# An antibody Fv against a HicA family toxin

The starting design was an antibody Fv set against a type II toxin-antitoxin system HicA family toxin from Berkelbacteria bacterium. All structures and binding outcomes here were computed, and none was measured experimentally.

Target sequence: MTERWPAFASTDLIRALRKLGFLVVPGGKGSHTKLVHPRHSGALTIPQSKSLGRGIRAALLKQIHAMGVDLSALKRSL

Starting design: VH: QVQLVQSGAEVKKPGSSVKVSCKASGGTFRKSEISWVRQAPGQGLEWMGGIFPRFGIANYAQKFQGRVTITADESTSTAYMELSSLRSEDTAVYYCAREENKGGSYFLAYWGRGTLVTVSS VL: DIQMTQSPSTLSASVGDRVTITCRASEGTTYSVAWYQQKPGKAPKLLIYKDSTLQSGVPSRFSGSRSGTEFTLTISSLQPDDFATYYCQQAYYVPYTFGGGTKVEIK

The two are predicted to dock like this:
């Protein structure tokens, strides 16, 4: 959670999450993309961005970690 | 007990399509991934893709992207795999298999008996 | 995609032998490996999941272990029913790739 992460686009994050079994589902608001993991509870909503801001990145990584995802596996998939 | 009943063997010509069905009974169809795994004669197992019926969303191995379509019908508890533009190297036994989610992990606990698809001119 | 390199491809053994089959993942730090047994003309059967957990109804002579990216299936005392082909599968990263298989034959 406190590890330094590179900047990444929303499309890069979505691709990495799909490698970890996340599914893109309907129900995203506006330009946001909604993802679920069928083996975890909760949903993730990612704003469309060519480079996610530091605050948004930190919030998303915190949510992903809270869902039970191994962040080191996610980092390797980026 | 979970059972998976697959449609019967098929003989196809190159360039055609095949659609194999997999009817599930027992357990909860909606909540489990149904996967398709093929095995060419004398060869190993190859994961093709799978579907989560709850979401109606399929994932595919890159090798099959664009030629395979996996669907599910919750009302009949049946999954389908359609493979298009068939070639002789698509001759294989096609298995459907159902996951049993154990600690957030994916494992194919239940298997159909397989459907032989033969592609010959 | 994760490559699962399984060895040996063929293994000759006698009833009563200790048999060891290995599978090595090409990359990644988090794995969940399953082991399957397949007999000719039959569908694969799940033996081990989550690296080392025995599936219900599988004899205790089967065990699984992990050391880093290397995963091992062991049959402590080979029985006649165990002559079959064995496959590993990684089950963490999509696509869920299989190893190439190990055929265990009678010596």
């Amino acid at each position: 959670m406190t590890e330094r992460w590179p900047a990444f686009a929303s499309t890069d994050l979505i691709r990495a999450l799909r490698k970890l079994g996340f599914l893109v589902v309907p129900g995203g608001k506006g330009s946001h993309t909604k993802l679920v993991h069928p083996r975890h509870s909760g949903a993730l909503t990612i704003p469309q961005s060519k480079s996610l801001g530091r605050g948004i990145r930190a919030a998303l990584l915190k949510q992903i970690h809270a869902m039970g995802v191994d962040l080191s596996a996610l980092k390797r998939s980026l | 007990q979970v059972q998976l009943v697959q449609s019967g063997a098929e003989v196809k010509k190159p360039g055609s399509s095949v659609k194999v069905s997999c009817k599930a009974s027992g357990g909860t169809f909606r909540k489990s991934e149904i996967s398709w795994v093929r095995q060419a004669p004398g060869q190993g197992l190859e994961w093709m893709g799978g579907i989560f019926p709850r979401f109606g969303i399929a994932n595919y191995a890159q090798k099959f992207q664009g030629r395979v379509t996996i669907t599910a019908d919750e009302s009949t508890s049946t999954a389908y795999m359609e493979l298009s533009s068939l070639r002789s190297e698509d001759t294989a036994v096609y298995y459907c298999a159902r996951e049993e989610n154990k600690g957030g992990s994916y494992f194919l606990a239940y298997w159909g008996r397989g459907t032989l698809v033969t592609v010959s001119s | 995609d994760i490559q699962m390199t399984q060895s040996p491809s063929t293994l000759s053994a006698s009833v009563g032998d200790r048999v060891t089959i290995t599978c090595r993942a090409s990359e990644g730090t988090t794995y969940s490996v399953a082991w399957y047994q397949q007999k000719p003309g039959k569908a694969p059967k799940l033996l081990i999941y989550k690296d080392s957990t025995l599936q219900s109804g599988v004899p205790s002579r089967f065990s699984g272990s992990r050391s880093g990216t290397e995963f091992t299936l062991t049959i402590s005392s080979l029985q006649p029913d165990d002559f079959a082909t064995y496959y590993c599968q990684q089950a963490y990263y999509v696509p869920y790739t299989f190893g190439g298989g190990t055929k265990v034959e009678i010596k």

Numbering is sequential along each chain rather than by an antibody scheme. Binder residues are marked heavy or light, and all others belong to the target.

The Fv surrounded target loop residue R39, which formed salt bridges with heavy E33 and E99, hydrogen-bonded to light Y96 and lay against heavy Y106. Heavy F52, F55 and I57 in CDR-H2 covered a hydrophobic patch of L23, V25, V36 and P38. Light Y92, Y93 and V94 in CDR-L3 met the helical residues K19, L20 and A73. In CDR-L1, light E27 paired with R76 and light T30 hydrogen-bonded to D70.

Each variant was built on and compared with the parent sequence, the best design up to that point.

## Heavy N59D

Heavy N59 in CDR-H2, which only grazed R18 and L23, became aspartate. The modelled interaction got far weaker, and no reliable pose emerged. A charge beside hydrophobic L23 may have been costly, though such faint contacts did not explain so large a loss.

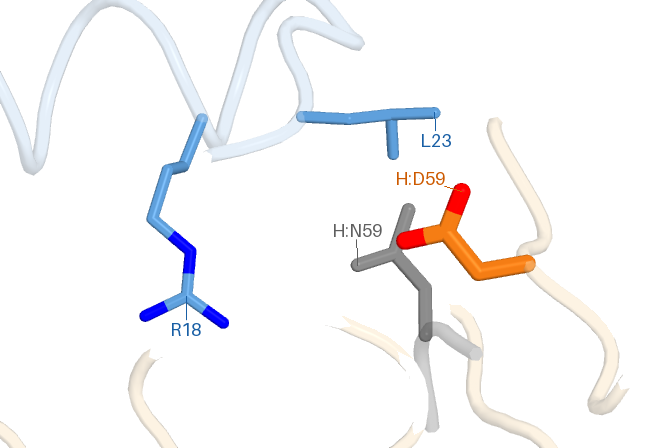
Heavy N59D near target R18 and L23, with the old side chain gray, the new one orange and target residues blue. Dashes in these pictures mark polar contacts in a single prediction; the text follows the consensus of the predictions, so the two can differ.

## Heavy F52M, F55Y and G104K

Three replacements came together. Heavy F52 had rested on L23, P38 and R39, heavy F55 on L23, V36 and P38, and heavy G104 in CDR-H3 had brushed R39. The variant was superior by the score and became the parent sequence.

Heavy M52 kept L23 and P38, heavy Y55 covered V25 and V36, and heavy K104 only skimmed R39 and H40. Heavy E33, N59 and E99 gained packing against P38, L23 and R39, respectively. The loops may have settled more closely onto the target, but no single replacement could be credited.

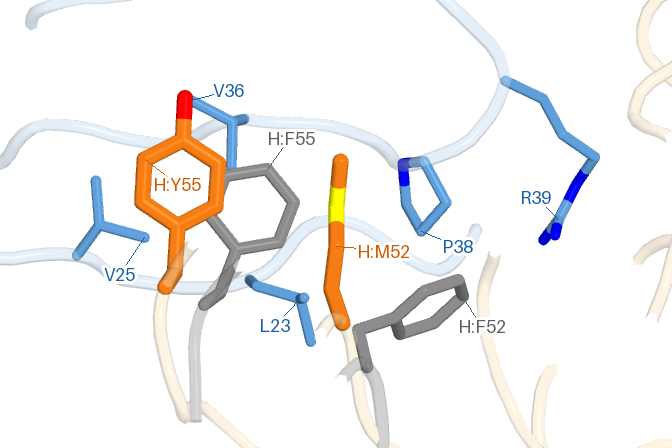
Heavy F52M and F55Y with target L23, V25, V36, P38 and R39.

## Light G28D

Aspartate replaced light G28, a CDR-L1 residue in marginal contact with R76. This was predicted to be neutral and was not kept. Light D28 formed no salt bridge with R76, probably being too peripheral, while light Y93 traded packing on A73 for a hydrogen bond to its backbone.

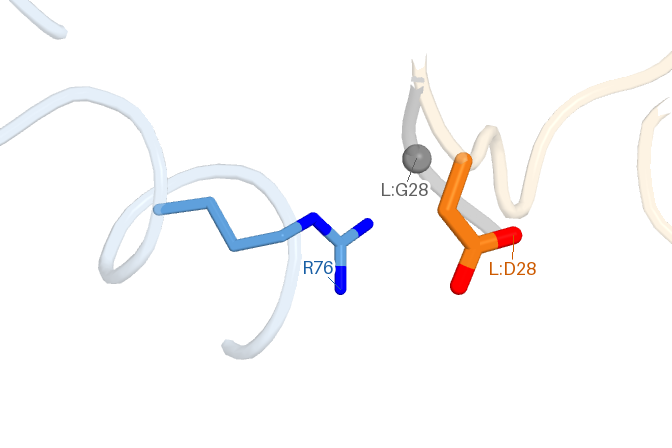
Light G28D beside target R76.

## Heavy N101W, light Y93D and light Y96Q

Heavy N101 in CDR-H3 had lightly touched P38 and R39, light Y93 had lain against L20 and A73, and light Y96 had hydrogen-bonded to R39. Replacing all three was predicted to impair binding severely, leaving no dependable pose. Putting a charge on a hydrophobic surface was one plausible cause, but the effects could not be separated.

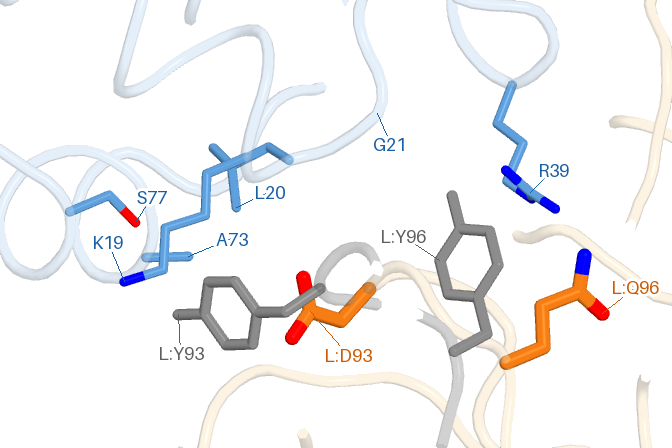
Light Y93D and Y96Q with target K19, L20, G21, R39, A73 and S77.

## Light V94S

Light V94, whose backbone hydrogen-bonded to that of K19, was changed to serine. The variant was far inferior by the score and could not be placed with confidence. Serine can make the same backbone bond, so valine's branched shape may have mattered for holding the loop in position.

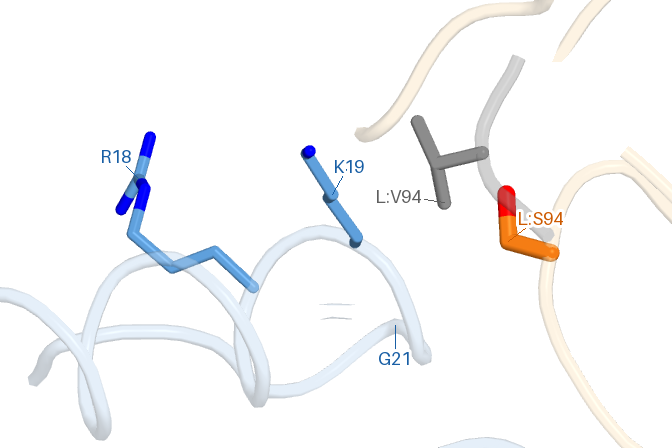
Light V94S near target R18, K19 and G21.

## Heavy I57V, N59Y and K104R

Heavy I57 and N59 both leaned on L23, while heavy K104 sat at the fringe of R39 and H40. With all three replaced, the modelled interaction got much weaker.

The pose shifted. Heavy V57 touched L23 and V25 and heavy Y59 touched L23, but heavy R104 had no stable contact. New contacts with V36, H37 and S41 apparently did not offset the packing lost by heavy E33 on P38, heavy M52 on L23 and heavy E99 on R39.

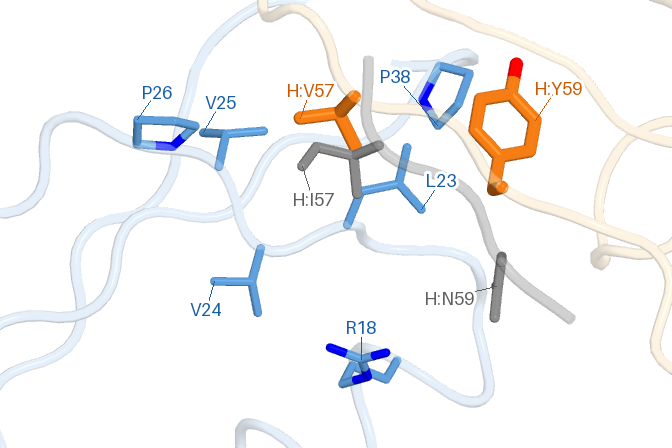
Heavy I57V and N59Y with target R18, L23, V24, V25, P26 and P38.

## Heavy Y106A

Heavy Y106 in CDR-H3, which had lain against R39, was cut back to alanine. This was predicted to improve binding and was carried forward. Heavy A106 made no lasting contact, but heavy F107 now packed on R39. Removing one ring may have let its neighbor take a better position against the arginine.

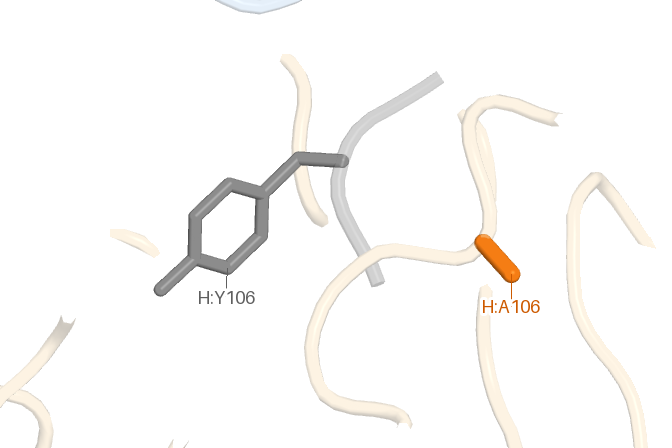
Heavy Y106A, with the old binder overlaid on the new pose and no target residue near enough to draw.

## Heavy I57K

Lysine took the place of heavy I57, which contacted L23. The score hardly moved, and the parent sequence stayed. Heavy K57 still touched L23, presumably through its aliphatic stem. Heavy N59 gained a hydrogen bond to the G21 backbone and heavy K104 engaged R39 and H40, while heavy F107 left R39.

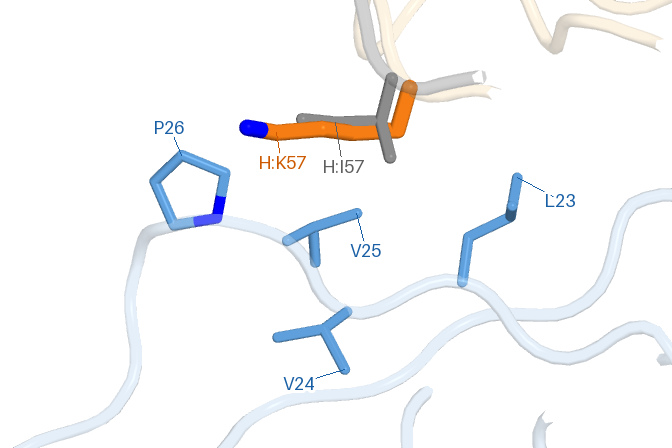
Heavy I57K with target L23, V24, V25 and P26.

## Light V94L

Light V94, now both packed against K19 and backbone-bonded to it, was enlarged to leucine. The replacement was predicted to be strongly deleterious.

Light L94 kept both contacts and reached G21. Heavy K104 gained hydrogen bonds to R39 and G68, but heavy N59 lost L23 and heavy F107 lost R39. Together with the serine result, this suggested a site fitted closely to valine, where extra bulk disturbed packing elsewhere.

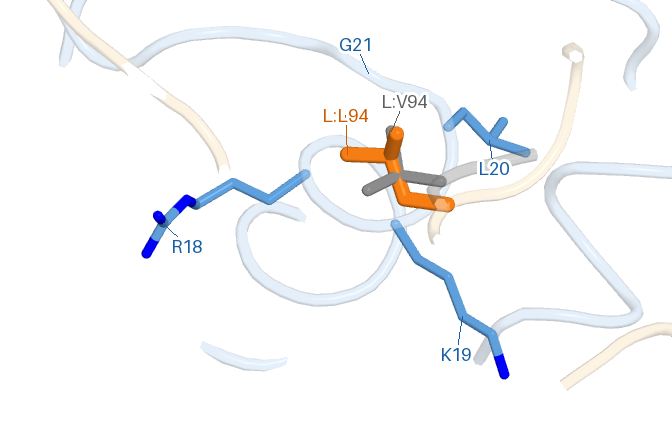
Light V94L with target R18, K19, L20 and G21.

## Heavy I57V

Heavy I57, resting on L23, was shortened to valine, this time alone. The modelled interaction got stronger, and the variant became the parent sequence.

Heavy V57 reached both L23 and V25, and heavy S105 gained packing on R39. The compact side chain probably seated better than isoleucine or lysine. This cast suspicion on heavy N59Y or K104R in the earlier triple variant, although its background differed.

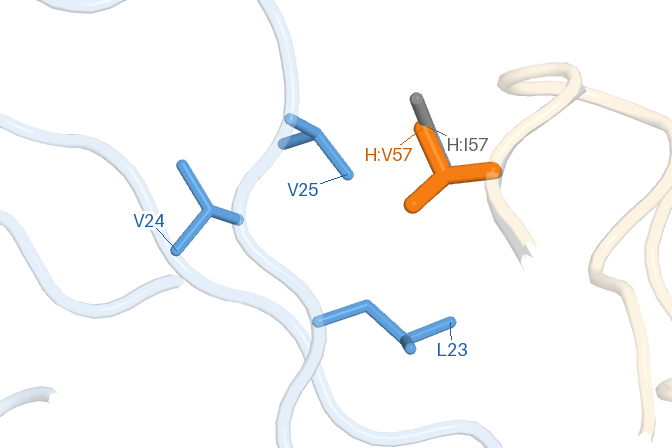
Heavy I57V against target L23, V24 and V25.

## Light Y92F

Light Y92 packed against L20, D70 and A73 and hydrogen-bonded to the D70 backbone. Phenylalanine in its place was inferior by the score. The ring kept L20 and A73 but lost both D70 contacts, and heavy S105 no longer packed on R39. The hydroxyl had likely anchored this edge of the interface.

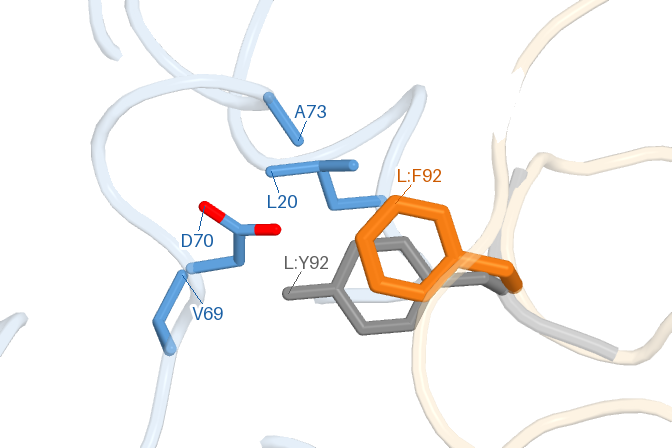
Light Y92F with target L20, V69, D70 and A73.

## Heavy P53L, heavy E99P and light T30E

Heavy P53 in CDR-H2 had no regular target contact, heavy E99 touched P38 and paired with R39, and light T30 hydrogen-bonded to D70. The combined replacements were predicted to impair binding.

Neither heavy L53 nor P99 engaged the target, and light E30 put a negative charge against D70. R39 lost both salt bridges and its contacts with heavy F107 and light Y96, despite gaining a bond to the light A91 backbone. Both the lost pairing and the repulsion could have contributed.

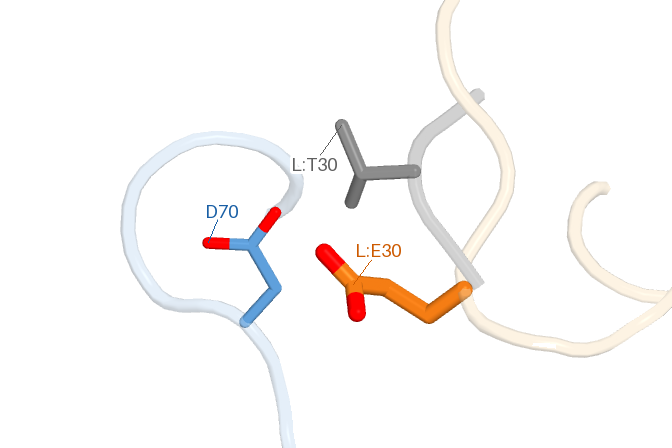
Light T30E next to target D70.

## Heavy E33W

Heavy E33 in CDR-H1, which touched P38 and formed a salt bridge with R39, became tryptophan. The modelled interaction stayed about as strong, and the replacement was not adopted.

Heavy W33 packed on L23 and P38. R39 lost that salt bridge, its packing with heavy S105 and its bond to light Y96, but bonded to the light A91 backbone. Added hydrophobic contact seemingly balanced the losses.

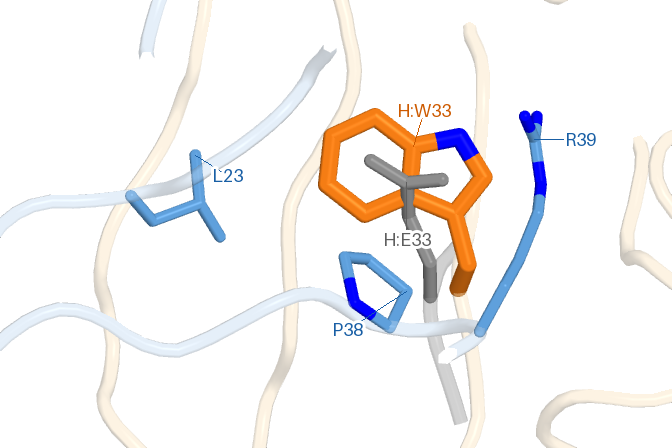
Heavy E33W with target L23, P38 and R39.

## Light Y31I

Isoleucine replaced light Y31, a CDR-L1 residue lying against D70. The prediction was deleterious for binding. Light I31 made no persistent contact, probably lacking the ring's reach. Heavy S105 and F107 also lost their packing on R39, although heavy E99 and K104 gained contacts there.

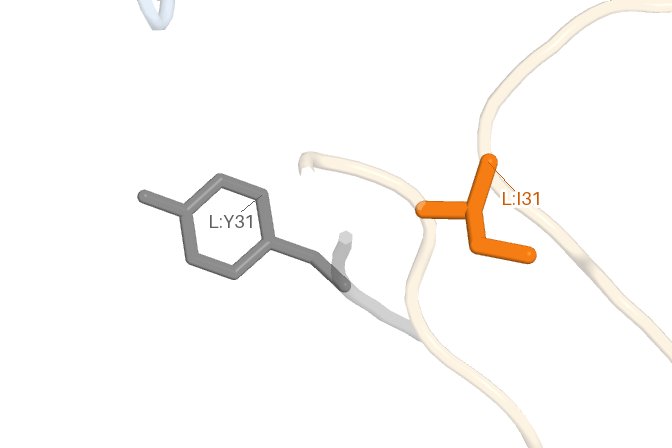
Light Y31I, with the old binder superposed on the new pose and no target residue close enough to show.

## Heavy Y55M, light G28W and light Y93V

Heavy Y55 had covered V25 and V36, light G28 had grazed R76, and light Y93 had rested on L20 and A73. The modelled interaction got far weaker, with no trustworthy pose. Two aromatic contacts were removed at once and a bulky ring replaced a glycine, so the cause was ambiguous.

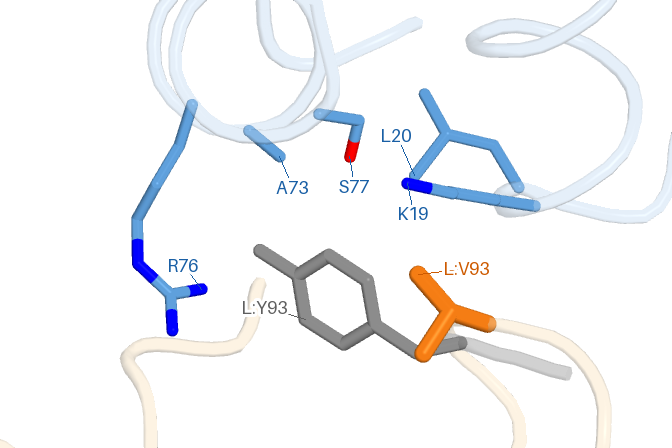
Light Y93V, with the variant overlaid on the earlier design's pose, near target K19, L20, A73, R76 and S77.

## Heavy E99A

Heavy E99 in CDR-H3, in contact with P38 and salt-bridged to R39, was reduced to alanine. This variant was inferior by the score. Heavy A99 fell out of contact, and heavy S105 and F107 stopped packing on R39. The glutamate probably held the arginine where those residues could meet it.

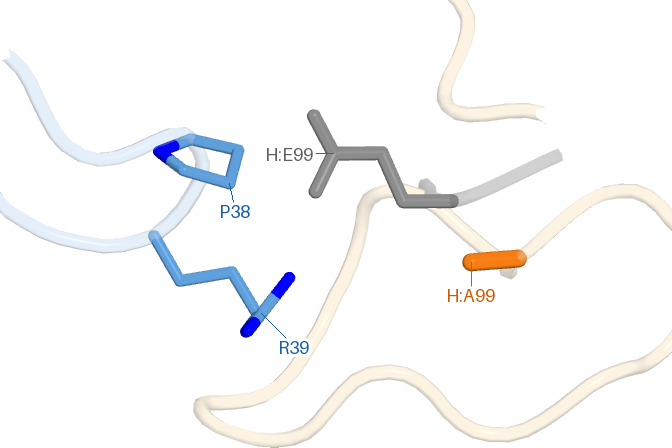
Heavy E99A near target P38 and R39.

## Heavy Y55M

Heavy Y55, lying over V25 and V36, was changed to methionine by itself. Binding was predicted to be greatly impaired, and no credible pose was found. This replacement could therefore account for the earlier loss when it accompanied light G28W and Y93V. Both phenylalanine and tyrosine had supported a pose, suggesting that the patch needed a flat, rigid ring.

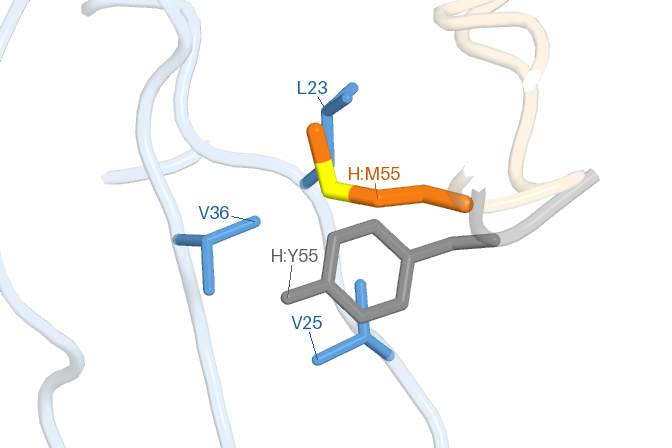
Heavy Y55M with target L23, V25 and V36.

## The resulting design

The best design carried heavy F52M, F55Y, I57V, G104K and Y106A, with the light chain unchanged. It had a confidently predicted interface and was far superior to the start by the score.

Final design: VH: QVQLVQSGAEVKKPGSSVKVSCKASGGTFRKSEISWVRQAPGQGLEWMGGIMPRYGVANYAQKFQGRVTITADESTSTAYMELSSLRSEDTAVYYCAREENKGKSAFLAYWGRGTLVTVSS VL: DIQMTQSPSTLSASVGDRVTITCRASEGTTYSVAWYQQKPGKAPKLLIYKDSTLQSGVPSRFSGSRSGTEFTLTISSLQPDDFATYYCQQAYYVPYTFGGGTKVEIK

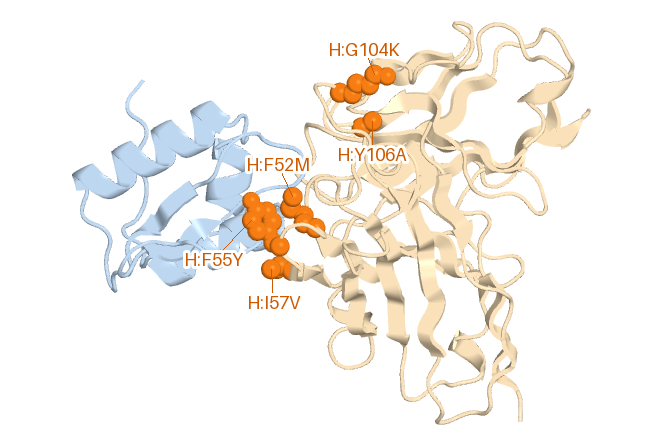
The whole final complex, with the target pale blue, the binder pale orange and side chains differing from the start as orange spheres.

## What the predictions favored

On the L23, V25, V36 and P38 patch, the predictions favored an aromatic ring at heavy 55 and a compact valine at heavy 57. They were accompanied by heavy M52 and N59, and the methionine was never tested alone.

Around R39, they favored glutamate at heavy 99 and a small residue at heavy 106, with heavy S105, heavy F107 and light Y96 completing the site. The second salt bridge, from heavy E33, could be exchanged for tryptophan packing.

Along K19, L20, D70 and A73, they favored valine at light 94 and tyrosines at light 31 and 92. Light T30 and Y93 also made contacts, but were replaced only in combinations.

The predictions argued against methionine at heavy 55, aspartate at heavy 59, serine or leucine at light 94, and removing the light Y92 hydroxyl, the light Y31 ring or the heavy E99 carboxylate. An acid facing D70 was also suspect, though its effect was not isolated.